The target is the DUF7574 domain-containing protein.

Target sequence: MNELSELETYNWATNQRLRLPGTEDWIEVAKLGDQGGYEWTDFNAYYSPSARRYFWHGDGGCSCNSWSDGLGSADDLQNGGRADLLRAWEEFAKEHTYSIGVTGYLDGVSTIKKFKEPK

Starting minibinder: QNTSILYRNGREVAKGTFTYNSKEREYEVTIEESYDDDVDKGTTIIPLKDADDDEGYDPLVFNDEKEDGKTPLAFELDDEDDDVFLVLIKQ

Predicted structure:
């Protein structure tokens, strides 16, 4: 049901990909930045209906690491309300202006504001 | 040529030019074309925020490597129901 494969971790002991604990009900809000490539800058945001909170994580790197490195559960992501998410997106864009241009920033703001919270 | 672009909800709705007045620390922005009935052509002053005065605007500055050697500024103008951003691009 939930298609957020970036939230899966590989368990070498069981040879399985498992969903990060605490993220089972998350809904995608935004997948921003350049999202892939050799050098990447990804800012991904989610909404948890049960918690009524947004969760997000932004990072940058190269082919030697990934966006989800260091994430072991929902507790490893930042969280808050929609206003906190918008502020975090702005701060992320300011820190990564080499990868995120003005159009990318504006698209992200629009995407986050247009997200419709389920009841 | 210094370009001004107005965006509403991520969509370009107007454009024009601008100049910077360093003495007054403000941009003089002129809208020359409008694609939105609520945006009139004309000239508007965008003063920058001062350390002693927070009535001005504090833009987001973008890096020129992503923007082909340009350093765009984005000013948030309206926070009601719509996103309204003024983008200034120095040529």
């Amino acid at each position: 049901m939930n298609e957020l494969s970036e939230l899966e971790t590989y368990n070498w002991a069981t040879n399985q990909r498992l969903r990060l604990p605490g993220t089972e009900d998350w809904i995608e809000v935004a997948k921003l930045g350049d999202q892939g490539g050799y050098e990447w800058t990804d800012f991904n945001a989610y909404y948890s209906p049960s918690a009524r909170r947004y969760f997000w994580h932004g990072d940058g790197g190269c082919s030697c690491n990934s966006w989800s490195d260091g994430l072991g559960s929902a507790d490893d992501l930042q969280n808050g309300g929609r206003a906190d998410l918008l502020r975090a997106w702005e701060e992320f864009a300011k820190e990564h202006t080499y990868s995120i241009g003005v159009t990318g920033y504006l698209d992200g703001v629009s995407t986050i504001k247009k997200f419709k919270e389920p009841k | 040529q210094n370009t001004s672009i107005l965006y509403r909800n991520g969509r370009e709705v107007a454009k024009g030019t601008f100049t910077y007045n360093s003495k007054e620390r403000e941009y003089e922005v002129t809208i020359e074309e409008s694609y939105d009935d609520d945006v009139d052509k004309g000239t508007t002053i965008i003063p920058l925020k001062d350390a002693d005065d927070d009535e001005g605007y504090d833009p987001l500055v973008f890096n020129d490597e992503k923007e082909d050697g340009k350093t765009p500024l984005a000013f948030e103008l309206d926070d009601e129901d719509d996103d309204v951003f003024l983008v200034l691009i120095k040529q």

All structures and binding changes here are computed predictions, not measurements.

## Trial 1: Phe62 and Asp83

Due to changing binder Phe62 to Lys and Asp83 to Gln, the predicted interaction is undermined. In the parent sequence, these loop residues meet the target's helix: Phe62 lies against Val102, Tyr105 and the adjoining Gly101, and Asp83 forms a salt bridge with Lys113. The variant has no reliable placement, plausibly from losing the ring, the charge pair or both.

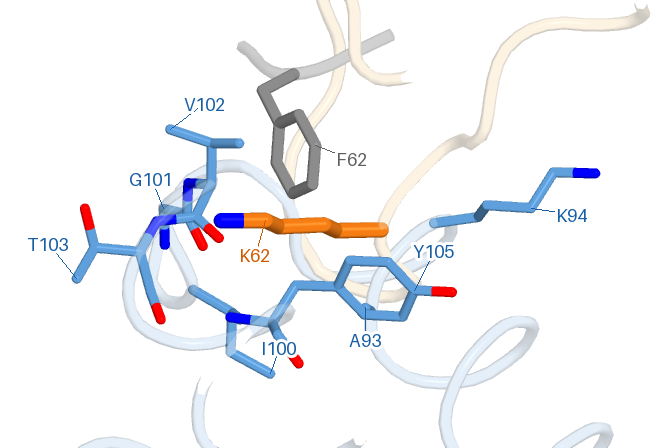
Phe62 to Lys, overlaid on the parent pose near target Val102 and Tyr105, with the old side chain gray, the new orange and target residues blue. Only one of the repeated predictions is pictured each time, with dashes for its possible hydrogen bonds; the description keeps to bonds found in a majority of the models.

## Trial 2: Gly10 and Glu67

The Gly10 to Ala, Glu67 to Asn variant shows greatly improved predicted binding. Gly10 had no steady contact, whereas Ala10 reaches from its loop to target Leu106 and Asp107. Asn67 preserves the hydrogen bond to the target's Val102 backbone, and binder Asp79 gains a backbone hydrogen bond to target Lys113. The added methyl may fill a gap, though neither change is tested alone. Both carry forward.

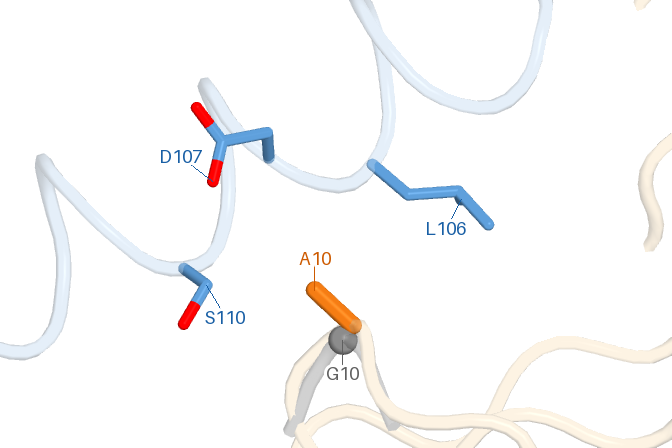
Gly10 to Ala, with target Leu106, Asp107 and Ser110.

## Trial 3: Leu60 and Asp83

After changing Leu60 to Lys and Asp83 to Asn, predicted affinity is lower. In its loop, Lys60 gains a salt bridge with target Glu90 and keeps Tyr105, but loses Lys94, perhaps through charge repulsion. Asn83 retains target Lys113 but loses Val109 and Ser110. Elsewhere, binder Glu76 pairs with target Lys113 and Asn63 hydrogen-bonds to Thr97, while the Asp79 bond and Lys66's contact with target Ser99 disappear. The new polar contacts apparently don't cover the losses.

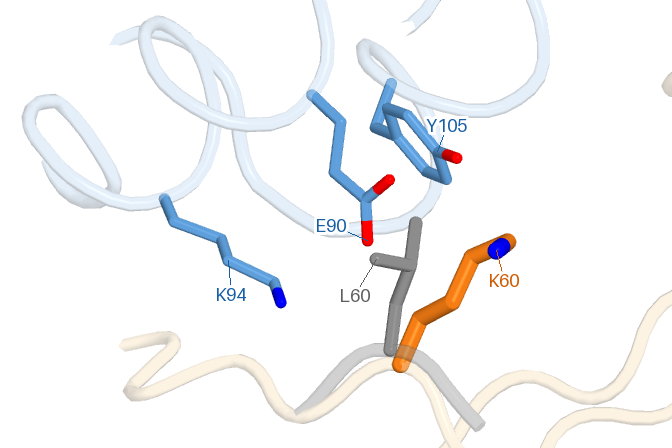
Leu60 to Lys, with the old binder overlaid on the new pose beside target Glu90, Lys94 and Tyr105.

## Trial 4: Lys41 and Glu55

Changing Lys41 to Ile and Glu55 to Asp gives a variant predicted to bind about as strongly as the parent sequence. Neither loop position touches the target consistently, before or after, which probably explains the indifference. The parent sequence stays.

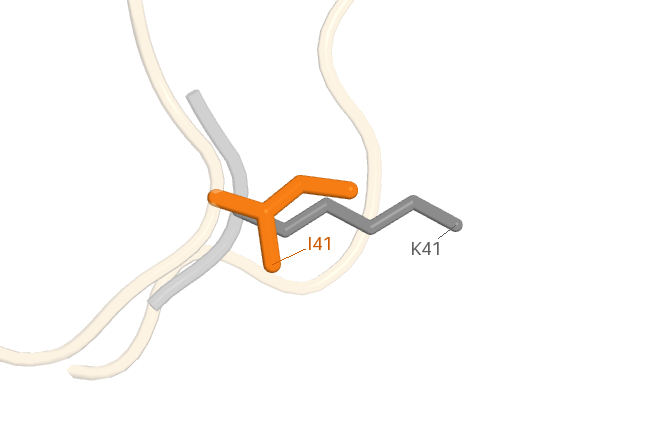
Lys41 to Ile, with no target residue close enough to draw.

## Trial 5: Asp64 and Phe85

With Asp64 changed to Pro and Phe85 to Gln, predicted affinity falls sharply. Asp64 contacted target Thr97 and Tyr98 and hydrogen-bonded to the Tyr98 backbone, while Phe85, on a strand, covered target Tyr105, Leu106 and Val109. No dependable pose remains. Proline cannot donate a hydrogen bond, and polar glutamine is a poor match for that hydrophobic patch, so either could contribute.

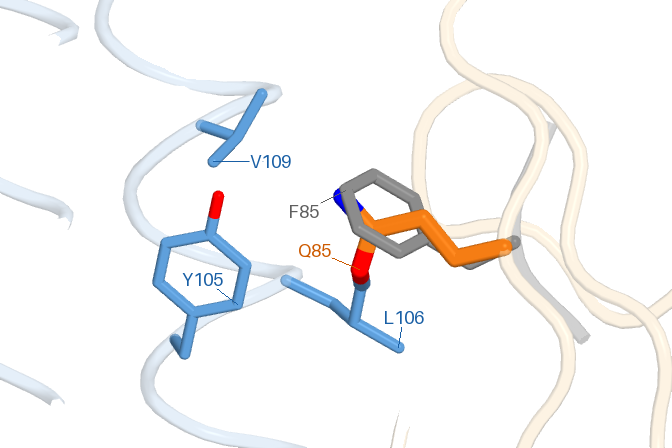
Phe85 to Gln, with target Tyr105, Leu106 and Val109.

## Trial 6: Asn9 and Asn63

Due to changing Asn9 to Gln and Asn63 to Tyr, the modelled interaction is severely undermined, leaving the binder's position uncertain. Asn9 only grazed target Ser110 and Lys114, and Asn63 only grazed Thr97. Such light contacts don't explain the drop, though larger side chains might disturb these loops.

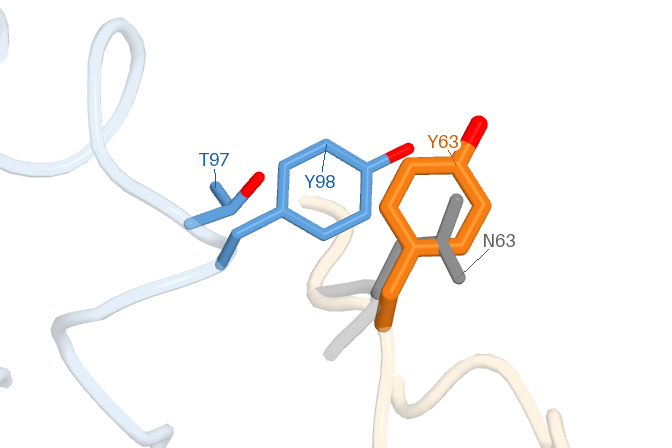
Asn63 to Tyr, overlaid on the parent pose by target Thr97 and Tyr98.

## Trial 7: Val61 and Asp64

The Val61 to Asn, Asp64 to Trp variant shows much reduced predicted binding and no settled pose. Val61 just brushed target Thr97, while Asp64 held the Tyr98 backbone. Tryptophan may be too bulky there, and both changes flank binder Phe62, so they could shift its ring.

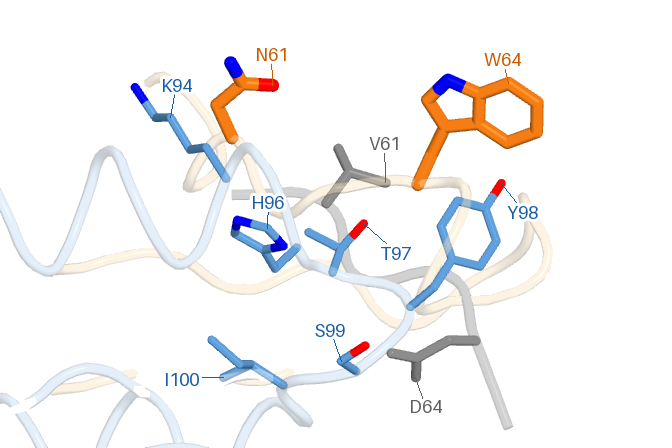
Asp64 to Trp and Val61 to Asn, overlaid on the parent pose near target Thr97, Tyr98 and Ser99.

## Trial 8: Val61 and Asp83

After changing Val61 to Ile and Asp83 to Met, predicted affinity is far lower, with no trustworthy pose. The first change adds one carbon at a marginal contact. The second removes a negative charge beside target Val109, Ser110 and Lys113. Given that lysine, the lost charge is the likelier cause, but it isn't isolated.

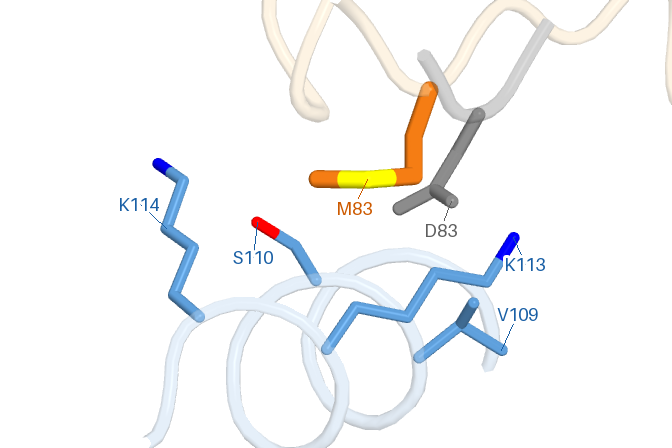
Asp83 to Met, with target Val109, Ser110, Lys113 and Lys114.

## Trial 9: Leu60 and Glu65

Changing Leu60 to Ile and Glu65 to Gln gives a variant predicted to bind more strongly than the parent sequence. Ile60 stays hydrophobic against target Lys94 and Tyr105 but leaves Glu90. Gln65 skims target Tyr98, as Glu65 did. A better-fitting branch or one less negative charge might help, but the contacts show no clear cause. Both changes join the parent sequence.

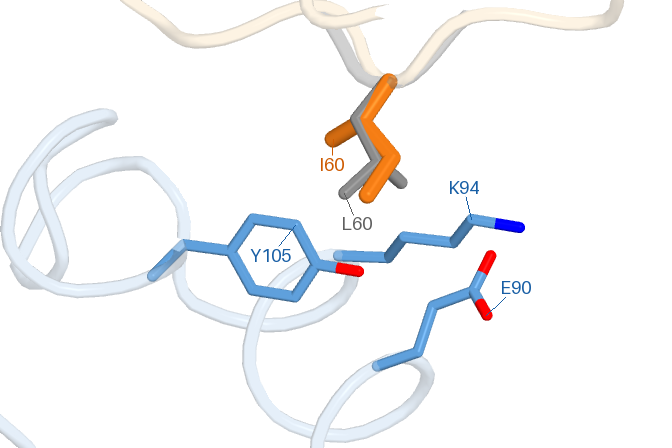
Leu60 to Ile, with target Glu90, Lys94 and Tyr105.

## Trial 10: Tyr7 and Lys66

With Tyr7 changed to His and Lys66 to Arg, predicted affinity falls. Arg66 keeps its predecessor's salt bridge to target Asp34 and contacts with Ser99 and Ile100, and adds a hydrogen bond to the Ser99 backbone. His7, on the first strand, still meets target Leu106. Its smaller, more polar ring may cover that leucine less well, outweighing the extra bond.

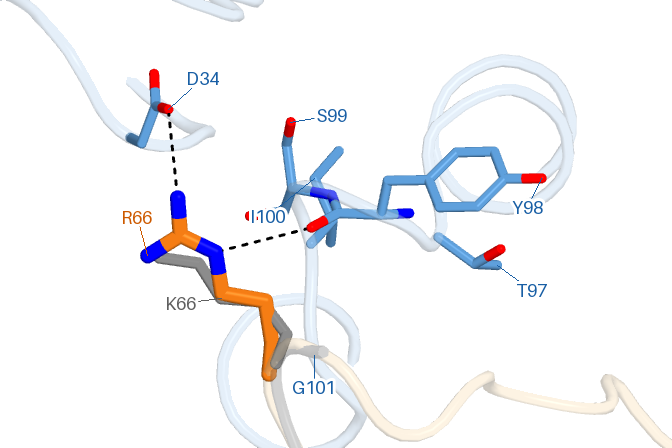
Lys66 to Arg, with target Asp34, Ser99 and Ile100.

## Trial 11: Ile60 and Asp83

Due to changing Ile60 to Lys and Asp83 to Tyr, the predicted interaction is badly undermined. Ile60 rested on target Lys94 and Tyr105, and Asp83 on Val109 and Lys113, but the variant cannot be placed reliably. Lys60 still allowed a pose alongside Asn83 in trial 3, hinting that the bulky, uncharged tyrosine adds to the damage.

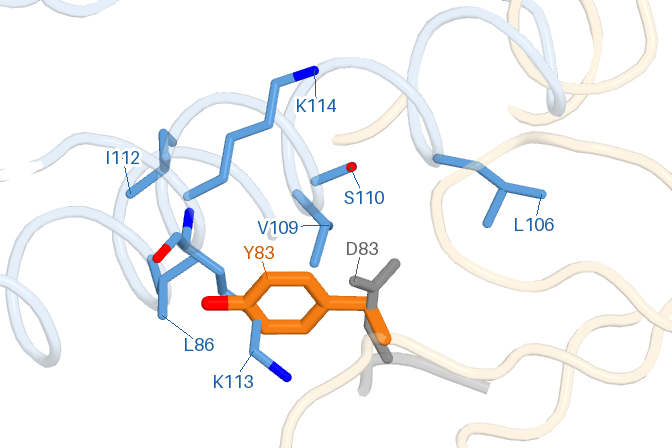
Asp83 to Tyr, overlaid on the parent pose near target Val109, Ser110 and Lys113.

## Trial 12: Phe62 and Asn63

The Phe62 to Ala, Asn63 to Leu variant shows greatly reduced predicted binding and no credible pose. Phe62 nestled among target Thr97, Ile100, Gly101, Val102 and Tyr105, a space alanine would leave mostly empty. Leu63 also removes a polar amide beside target Thr97 and Tyr98.

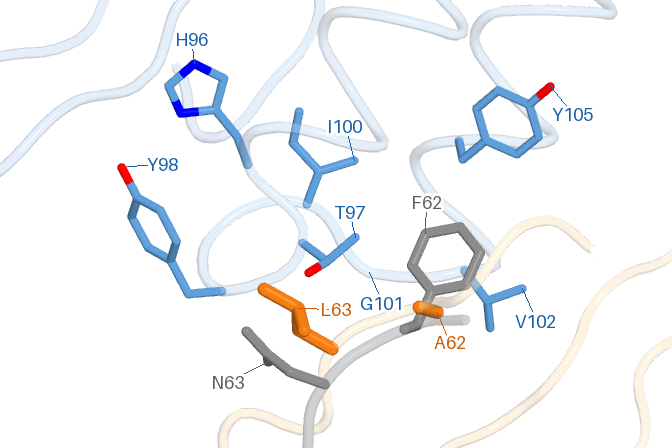
Phe62 to Ala and Asn63 to Leu, overlaid on the parent pose near target Thr97, Tyr98 and Tyr105.

## Trial 13: Ala10 and Phe62

After changing Ala10 to Tyr and Phe62 to Leu, expected affinity is much lower and the pose is uncertain. Tyrosine may crowd target Leu106, where alanine fitted. Leu62 remains hydrophobic but lacks the flat ring that lay against target Gly101 and Tyr105.

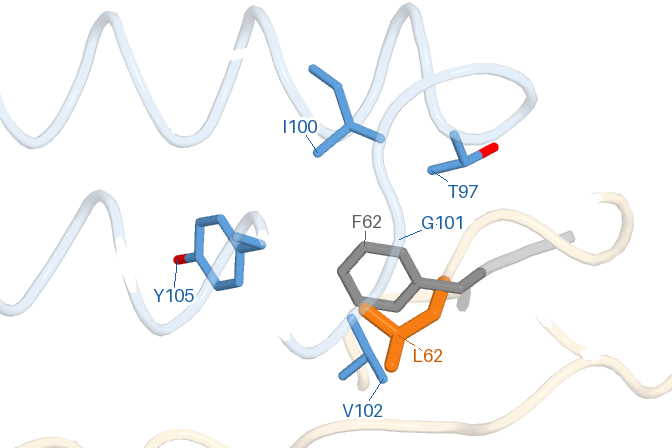
Phe62 to Leu, overlaid on the parent pose near target Gly101, Val102 and Tyr105.

## Trial 14: Ala10 and Phe62 again

Changing Ala10 to Gly and Phe62 to Met gives a variant predicted to bind far less strongly than the parent sequence, without a clear pose. Glycine gives up the methyl against target Leu106. The starting design docked with Gly10, however, which suggests flexible methionine is also a poor substitute for the ring.

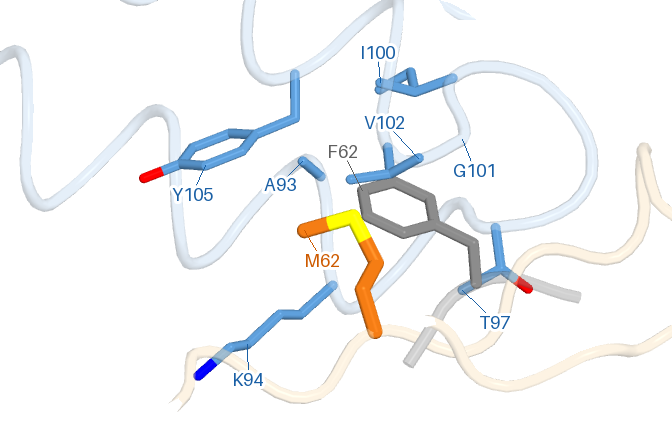
Phe62 to Met, with target Ile100, Val102 and Tyr105.

## Trial 15: Arg11 and Phe85

With Arg11 changed to Lys and Phe85 to Pro, predicted affinity falls steeply and no convincing pose emerges. Arg11 had no steady target contact, and lysine keeps its charge. Pro85 is the likelier cause, since it removes the ring from target Tyr105, Leu106 and Val109 and may distort its own strand.

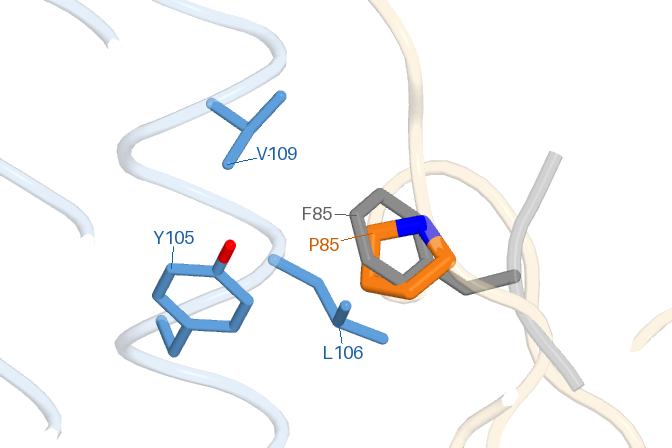
Phe85 to Pro, overlaid on the parent pose by target Tyr105, Leu106 and Val109.

## Trial 16: Tyr7 and Gln65

Due to changing Tyr7 to Leu and Gln65 to Val, the modelled interaction is heavily undermined, and the docking becomes uncertain. Tyr7 lay against target Leu106, while Gln65 hardly reached Tyr98. As with histidine, a smaller residue at binder position 7 may cover too little, though branched valine could also strain its loop.

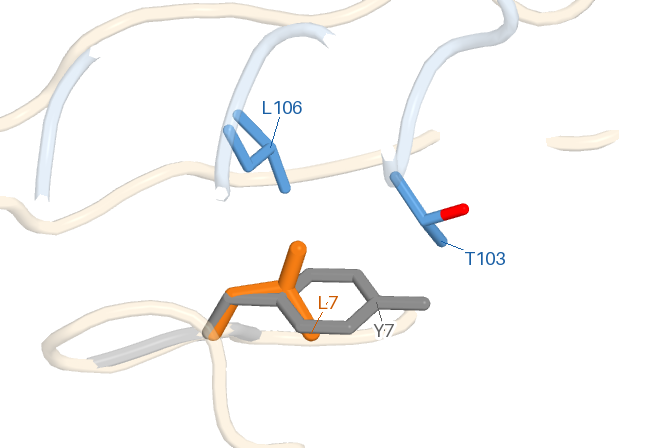
Tyr7 to Leu, overlaid on the parent pose by target Thr103 and Leu106.

## Trial 17: Asp58 and Asp78

The Asp58 to Glu, Asp78 to Gly variant shows improved predicted binding, and both changes are kept. Neither loop position contacts the target steadily, before or after, and binder Asp83 loses its contact with target Val109. The contacts don't explain the gain, although glycine might let its loop relax.

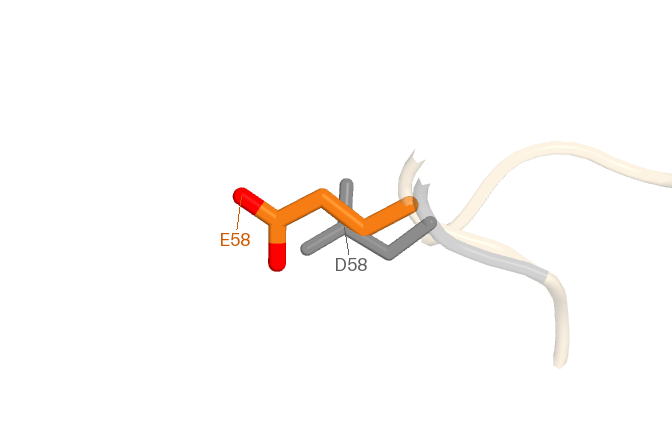
Asp58 to Glu, with no target residue near enough to draw.

## What the predictions favor

The best design comes from trial 17 and is predicted to bind far better than the start. It carries Ala10, Glu58, Ile60, Gln65, Asn67 and Gly78.

Final sequence: QNTSILYRNAREVAKGTFTYNSKEREYEVTIEESYDDDVDKGTTIIPLKDADDDEGYEPIVFNDQKNDGKTPLAFELGDEDDDVFLVLIKQ

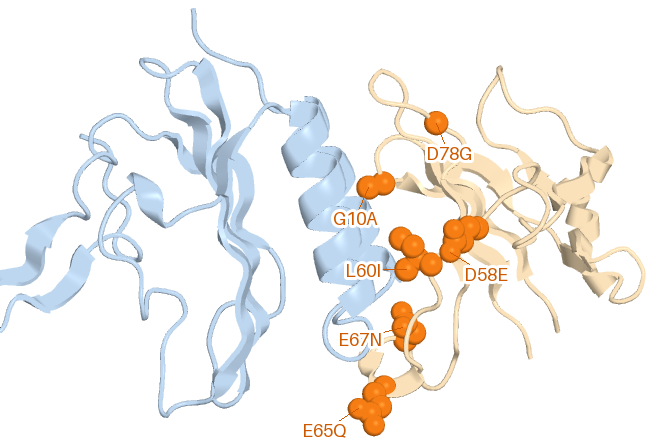
The final complex, with the target pale blue, the binder pale orange and side chains that differ from the start as orange spheres.

Because changes came in pairs, individual preferences are inferences. The predictions favor hydrophobic cover along the target's helix: binder Phe62 beside Val102 and Tyr105, Phe85 over Tyr105, Leu106 and Val109, and Tyr7 and a small Ala10 against Leu106. Binder Ile60 suits Lys94 and Tyr105, while the untested Pro72 and Val87 cover Val102.

Around this core they favor compact polar binder residues: Asn63 and Asp64 by the target's Thr97–Tyr98 loop, Asn67 bonding to the Val102 backbone, and acidic Asp83 near Lys113, which also bonds to the backbone of binder residues 79 and 82.

They argue against replacing binder Tyr7, Phe62 or Phe85, removing the charge at 83, placing lysine at 60, or adding bulky rings at 10, 63 or 64. An extra salt bridge or hydrogen bond does not by itself ensure better predicted binding.